# Changing a minibinder against Shewanella arsenate reductase

The target is arsenate reductase from Shewanella.

Target sequence: MTFHDFREDGLDKDQLTSWVAMAGWETLFNKRSTSFRNLSDADKSNIDQDKAIELMLAHPTLIKRPVLVAADKVYVGFKEAEYQAWFSL

Starting binder: QLSPEDLIARLIRDPDRPNRVRGFILFPYKQLAGLAAPSSDNYDVVKAEMAARARELAGGKPVEYEADEDDDYFMLEFRVLQ

Folding the sequences together gives this model.
Amino acid sequence: MTFHDFREDGLDKDQLTSWVAMAGWETLFNKRSTSFRNLSDADKSNIDQDKAIELMLAHPTLIKRPVLVAADKVYVGFKEAEYQAWFSL
Amino acid sequence: QLSPEDLIARLIRDPDRPNRVRGFILFPYKQLAGLAAPSSDNYDVVKAEMAARARELAGGKPVEYEADEDDDYFMLEFRVLQ
């Protein structure tokens, strides 16, 4: 498992689409972020999967962090029980 | 009012990428009784305290960081500069 580093590893549409397929866009999408709060009212409205993907590609800071990538899974955000396992890496 | 004991601080070392030392600092304000989420009035102060903790964890080396709010916590992700 590897923590994704957006500055070094980047992000493209194929990769994000794969993450969305594994975890769901609502899991990845950080509605609490300042990047979300700075979006226009139109951008904040009626977000579905395709719109969420386009927004996250344009503004990667909309994606919950940290991002931990495994072979068949992606994990986002802090979950206390999961973090104990993650820090053993 | 933020004390070092209120923060969760962790380094991330990837054995396959040994030059990439990173980490994160979490302020789990919702799990701490009586603490409020960062607001516009103290956001920079909270961020500065978390960044200081990141530099301490990096052994005083310079760090690059980004901070933002997530579900139940404020989080700073940092990278140790070589």
């Amino acid at each position: 498992m590897t923590f994704h580093d957006f500055r070094e590893d980047g992000l493209d549409k194929d990769q994000l689409t794969s993450w969305v397929a594994m975890a769901g866009w609502e899991t990845l999408f950080n509605k609490r972020s300042t990047s979300f709060r700075n979006l226009s009212d139109a951008d904040k409205s009626n977000i579905d999967q395709d719109k969420a993907i386009e927004l996250m590609l344009a503004h990667p800071t909309l994606i919950k962090r940290p991002v931990l990538v495994a072979a068949d899974k992606v994990y986002v955000g802090f979950k206390e029980a999961e973090y104990q396992a993650w820090f053993s890496l | 009012q933020l004390s070092p004991e209120d923060l969760i601080a962790r380094l991330i070392r990837d054995p396959d990428r040994p030059n990439r030392v990173r980490g994160f600092i979490l302020f789990p304000y919702k799990q701490l009784a009586g603490l409020a989420a960062p607001s516009s009035d103290n956001y920079d102060v909270v961020k500065a305290e978390m960044a200081a903790r990141a530099r301490e964890l990096a052994g005083g080396k310079p760090v690059e960081y980004e901070a933002d709010e997530d579900d139940d916590y404020f989080m700073l992700e940092f990278r140790v500069l070589q």

All structures and binding outcomes here come from computation, not from measurement.

## D68N

As a result of D68N, predicted affinity decreases. Binder Asp68, on strand 3, lies against target Ser33 and hydrogen-bonds to the side chain and backbone of Thr34. The mutant cannot be placed reliably on the target, but since asparagine is nearly the same size, the carboxylate probably matters.

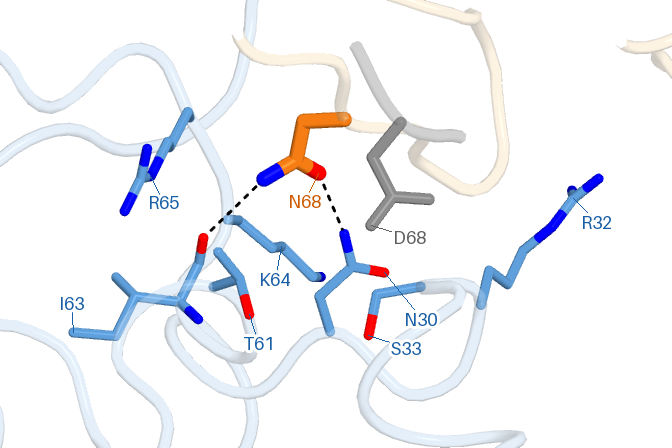
D68N, with the old side chain gray, the new one orange, and target residues, including Ser33 and Arg65, blue. The close-ups each come from a single predicted structure, whose polar contacts are dashed; only those that persist from model to model count as bonds in the text.

## E69Q

With E69Q, modelled binding drops. Binder Glu69, next along the strand, rests on target Arg32, pairs with Arg37 and hydrogen-bonds through its backbone to Asn30. The glutamine mutant gives no dependable complex, though losing the charge beside those arginines is a plausible cause.

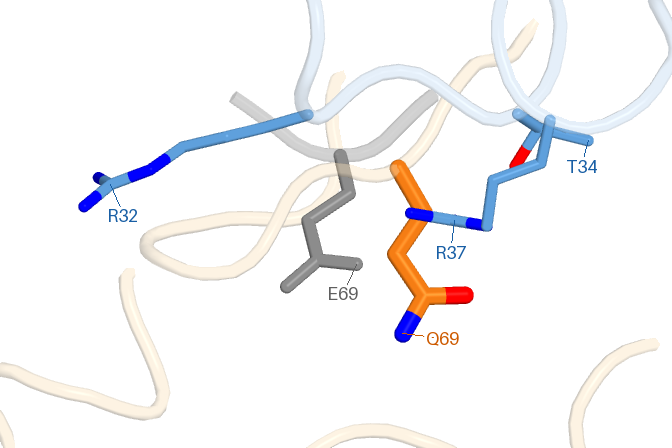
E69Q beside target Arg32, Thr34 and Arg37.

## Q31E

Computationally, the binder carrying Q31E binds comparably to the incumbent, which is still the starting design. Binder Gln31, in helix 1, only grazes target Glu80. Glutamate puts a like charge there, while binder Arg20 gains a salt bridge to target Asp5. These effects may be small, or may cancel.

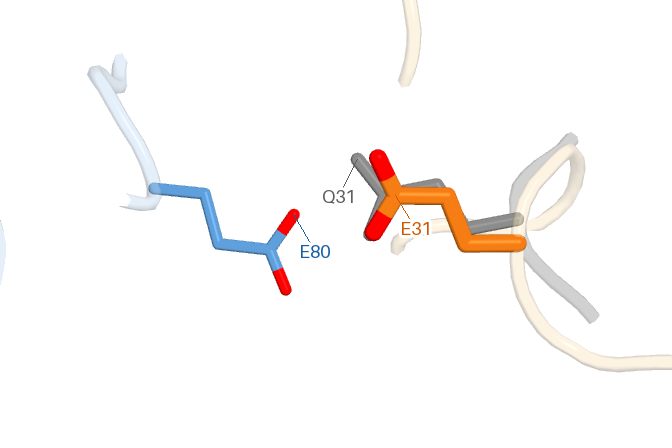
Q31E near target Glu80.

## L26F

Between the incumbent and the L26F mutant, the better predicted binder is the mutant, which takes over. Binder Leu26, on strand 2, contacts target Phe78, and phenylalanine reaches Pro66 and Tyr83 as well. The larger ring seems to fill this nonpolar patch more completely. Elsewhere, binder Asp68 gains a salt bridge to target Arg65.

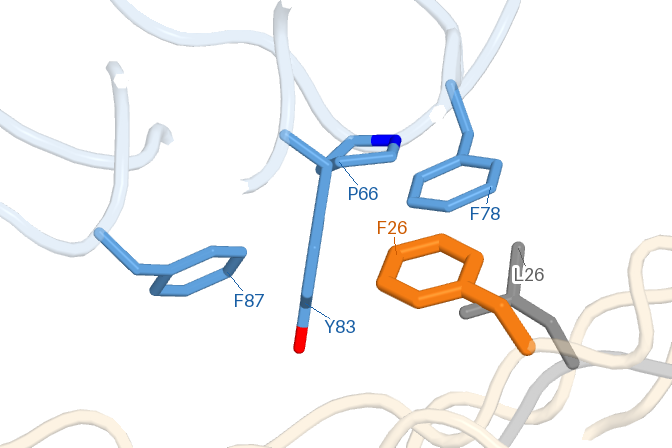
L26F among target Pro66, Phe78, Tyr83 and Phe87.

## F26N + E77D

Introducing F26N + E77D sharply lowers predicted affinity. The first change swaps the binder's new ring for a small polar group. The second shortens binder Glu77, on strand 4, which pairs with target Arg65 while lying near Asp5. No reliable arrangement emerges, and either change could be responsible.

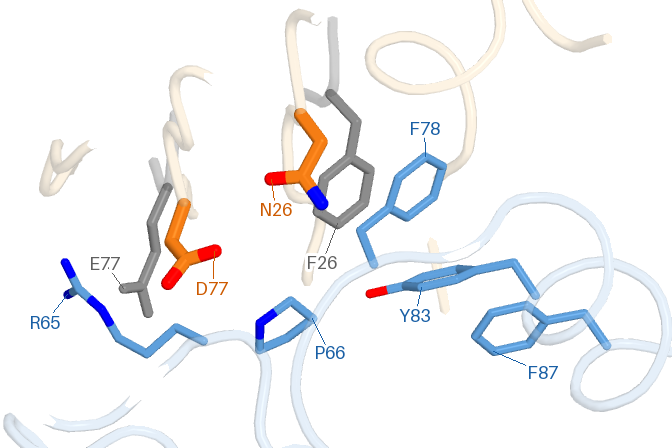
F26N + E77D with target Arg65, Pro66, Phe78 and Tyr83.

## S39K

Following S39K, the binder is expected to bind less tightly. Its Ser39, in helix 2, makes no lasting contact with the target, and the mutant's placement is uncertain, so the contacts do not explain the loss.

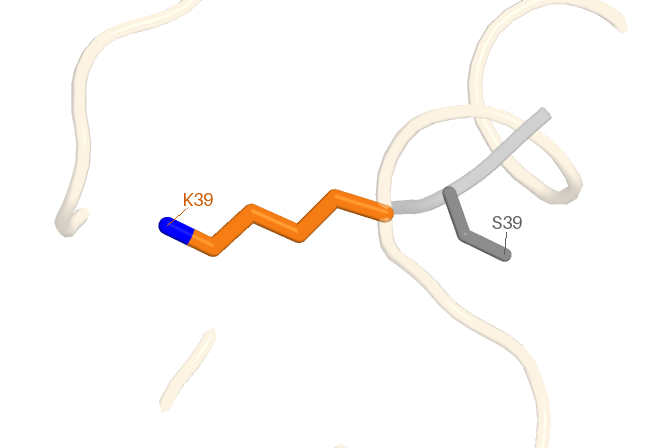
S39K, with no target residue near enough to draw.

## E77Q

As a result of E77Q, predicted affinity falls steeply. Glutamine keeps the length of binder Glu77 but cannot form its salt bridge with target Arg65. There is no trustworthy complex to inspect, but I infer that this attraction outweighs any repulsion from target Asp5.

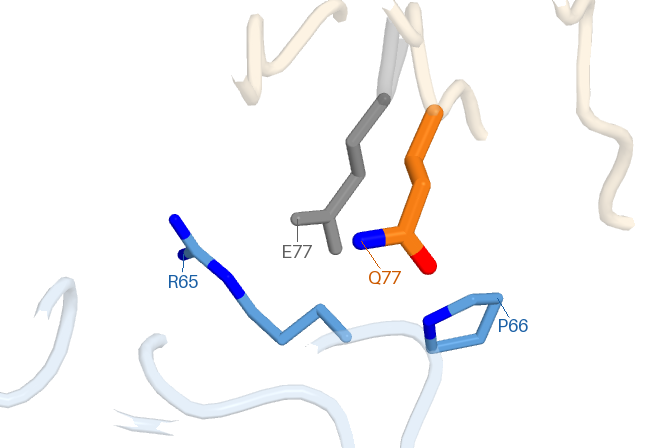
E77Q beside target Arg65 and Pro66.

## D14R

With D14R, modelled binding rises, and the mutant becomes the incumbent. Binder Asp14 sits in a loop without a regular partner. Arginine reaches target Thr2, hydrogen-bonds to the Phe3 backbone and forms a salt bridge with Asp9, so a long, positive side chain appears to suit this acidic stretch. Binder Phe24 also settles against target Arg65.

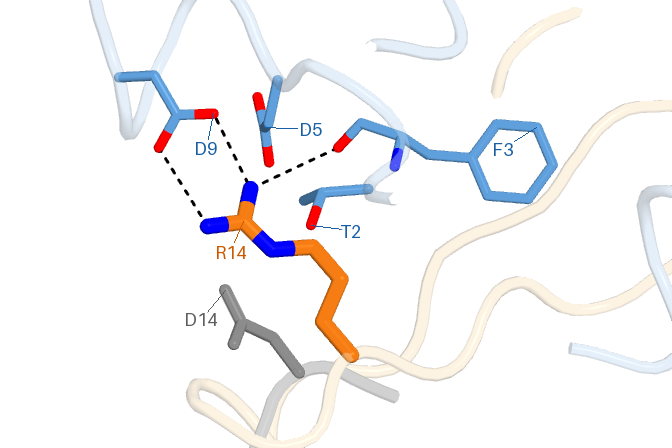
D14R with target Thr2, Phe3, Asp5 and Asp9.

## D71E

Computationally, the D71E mutant binds about as well as the incumbent, which stays. Binder Asp71, in a loop, forms a salt bridge with target Lys64, whereas the longer glutamate merely brushes target Arg32. That bridge apparently contributes little.

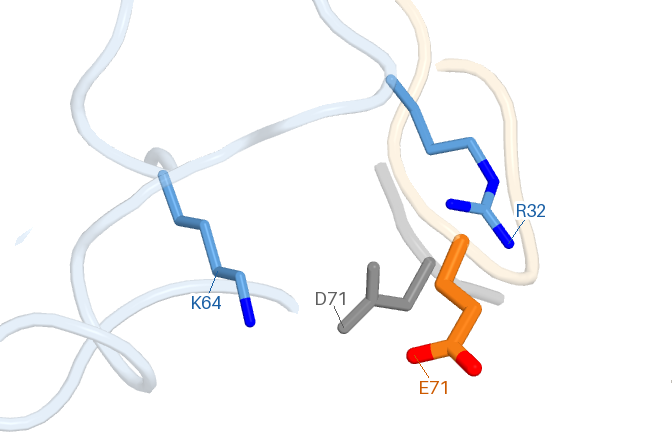
D71E near target Arg32 and Lys64.

## E64L

Of the incumbent and the E64L mutant, neither is the clearly better predicted binder, so the change is not kept. Binder Glu64, on strand 3, pairs with target Arg7, which leucine hardly reaches. This salt bridge also looks dispensable.

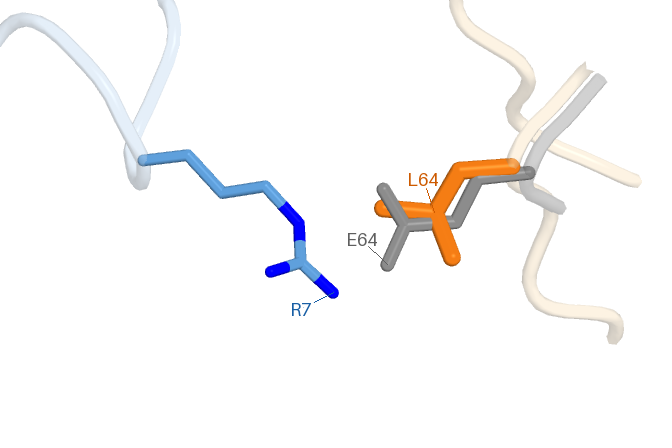
E64L beside target Arg7.

## R22E

Introducing R22E greatly lowers predicted affinity. Binder Arg22, on strand 2, hydrogen-bonds to the backbone of target His4 and lies against Asp5 in a salt bridge. Glutamate loses these contacts and faces Asp5 with a like charge, which probably repels it. Other contacts shift too: binder Arg14 leaves target Thr2, and binder Phe24 leaves target Arg65. A new bridge from binder Arg79 to target Glu8 does not make up the difference.

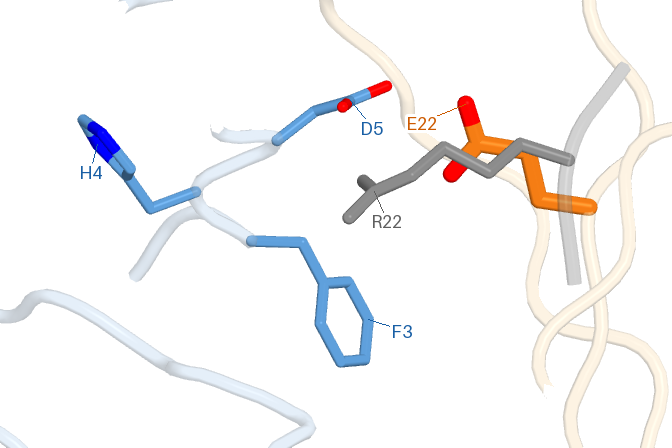
R22E with target Phe3, His4 and Asp5.

## R14D + L81V

Following R14D + L81V, the binder is expected to bind less tightly. Restoring its Asp14 gives up the contacts with target Thr2, Phe3 and Asp9, and binder Arg79 loses a bridge to target Asp5. Binder loop position 81 has no steady partner as leucine or valine. Given the earlier D14R result, the reversal is the likelier cause, though L81V is never tried alone.

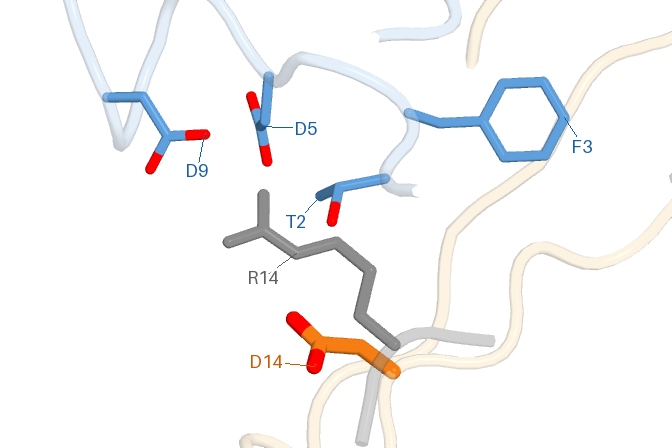
R14D with target Thr2, Phe3, Asp5 and Asp9.

## R22N

After R22N, predicted affinity holds, and the incumbent stays. Binder Asn22 loses the bond to the target's His4 backbone, but touches Phe3 and replaces the Asp5 salt bridge with a hydrogen bond. Binder Arg14 and Phe24 also gain contact with target Phe3. Taken with R22E, this suggests that position 22 can do without a positive charge but tolerates a negative one poorly.

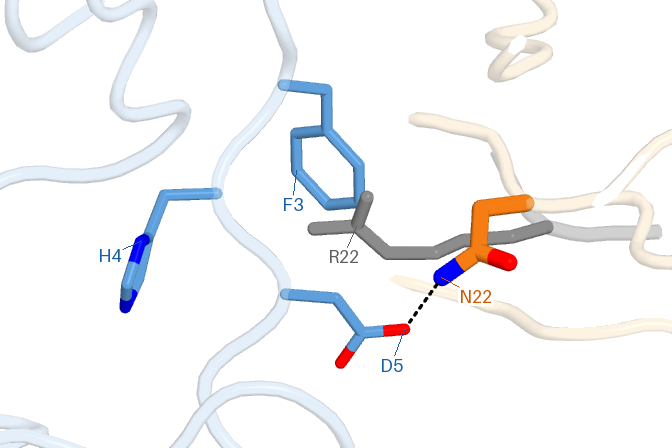
R22N beside target Phe3, His4 and Asp5.

## D68L

With D68L, modelled binding drops. Binder Asp68 by now touches target Ser33, hydrogen-bonds to Thr34 and pairs with Arg65, whereas leucine only leans on Arg65. Binder Arg79 also loses its hold on target Asp5 and Arg7. With both an amide and a hydrocarbon falling short, the site seems to favor a carboxylate.

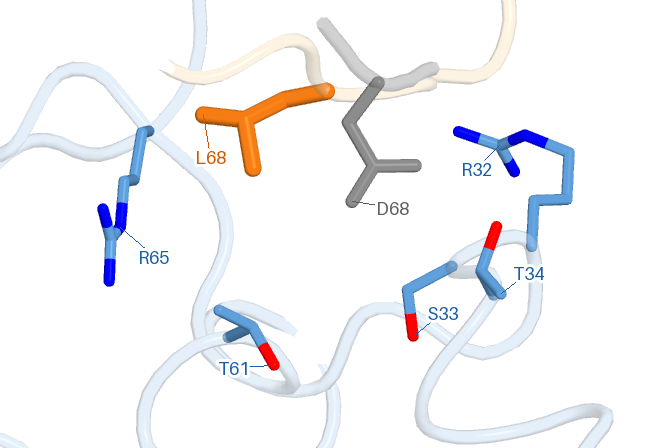
D68L among target Ser33, Thr34, Thr61 and Arg65.

## R10I + Y29K

Computationally, the binder carrying R10I + Y29K binds far better than the incumbent and replaces it. On strand 1, binder Arg10 contacts target Tyr83 and Phe87, with a hydrogen bond from its backbone to Tyr83. Isoleucine instead nestles against target Phe78 and Tyr83. In helix 1, binder Tyr29 rests on and hydrogen-bonds to target Arg32. Lysine makes no lasting contact, and binder Glu69 regains its packing against that arginine.

A nonpolar side chain on the aromatic patch is an appealing explanation, but the changes come together and neither can take the credit alone.

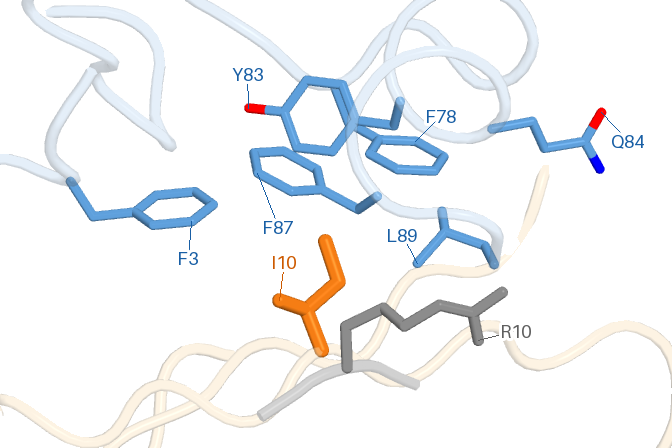
R10I among target residues including Phe78, Tyr83 and Phe87.

## I10M

Between the incumbent and the I10M mutant, the incumbent is by far the better predicted binder. Binder Met10 keeps target Tyr83 but trades Phe78 for Pro66, and binder Arg22 loses its bond to the target's His4 backbone. Being nonpolar is apparently not enough here. Isoleucine's compact, β-branched shape may fit the patch, and support the strand, better than flexible methionine.

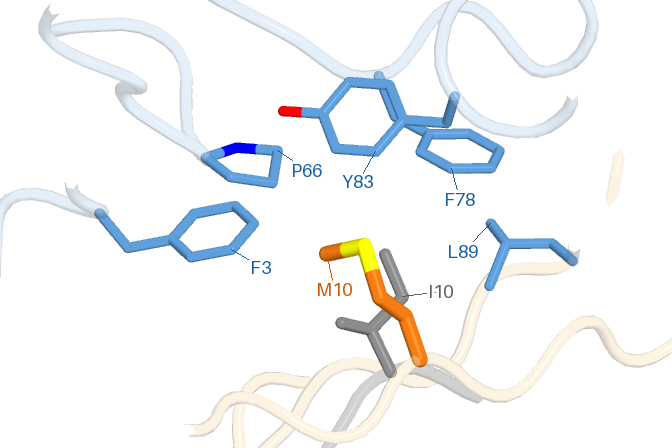
I10M with target Phe3, Pro66, Phe78 and Tyr83.

## I8P

Introducing I8P lowers predicted affinity severely. Binder Ile8, on strand 1, contacts target Phe78 and Glu80, and proline keeps only Phe78. Farther away, binder Glu64 and Glu66 lose their bridges to target Arg7 and Arg65. Proline lacks a backbone NH and restricts the chain, so it may distort the sheet that presents these side chains.

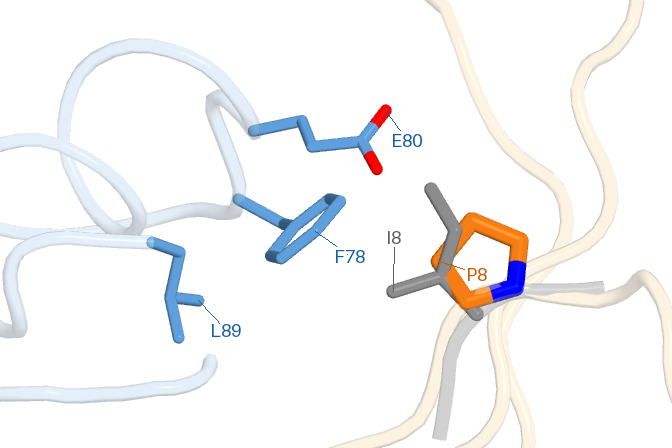
I8P near target Phe78, Glu80 and Leu89.

## E69Y

Following E69Y, the binder is expected to bind less tightly. Its Tyr69 keeps the backbone bond to target Asn30 and the contact with Arg32, and adds packing on Thr34 and a hydrogen bond to Arg37. These contacts alone do not explain the loss. Like E69Q, however, the change removes a negative charge near the target's arginines, which may matter more than extra surface.

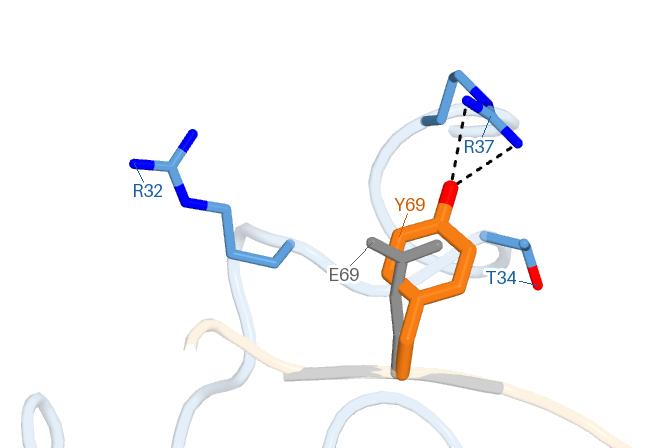
E69Y beside target Arg32, Thr34 and Arg37.

## R10I + D14R + L26F + Y29K

The best design overall carries these four changes and is predicted to bind far better than the starting binder, with a confidently modelled interface.

Final binder: QLSPEDLIAILIRRPDRPNRVRGFIFFPKKQLAGLAAPSSDNYDVVKAEMAARARELAGGKPVEYEADEDDDYFMLEFRVLQ

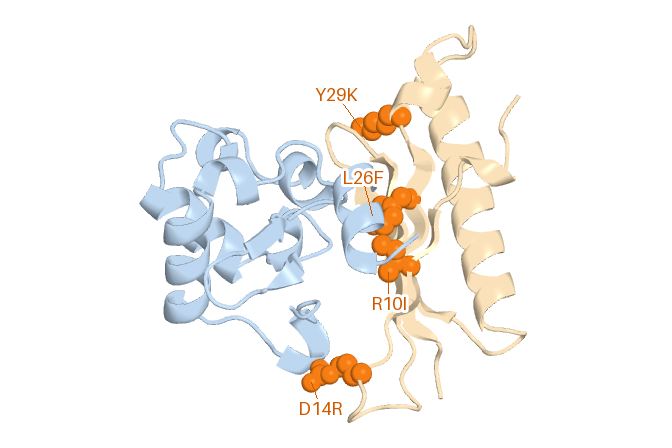
The final complex, with the target pale blue, the binder pale orange and the side chains changed from the start as orange spheres.

## What this target wants

The predictions favor a β-sheet face that covers the target's Pro66, Phe78 and Tyr83 with well-fitted nonpolar side chains: binder Ile8, Ile10, Phe24 and Phe26. Shape appears to count, since phenylalanine does better than leucine at 26, and isoleucine much better than methionine at 10.

Around that patch, they favor complementary charge. Binder carboxylates at 68, 69 and 77 suit the region of target Arg32, Thr34, Arg37 and Arg65. The target's acidic Asp5 and Asp9 suit a binder with arginine at 14 and either arginine or asparagine at 22. The salt bridges from binder positions 64 and 71 can each be lost at little predicted cost.

The predictions argue against neutralizing the binder's acids at 68, 69 or 77, placing an acid at 14 or 22, or putting proline into the strand at 8.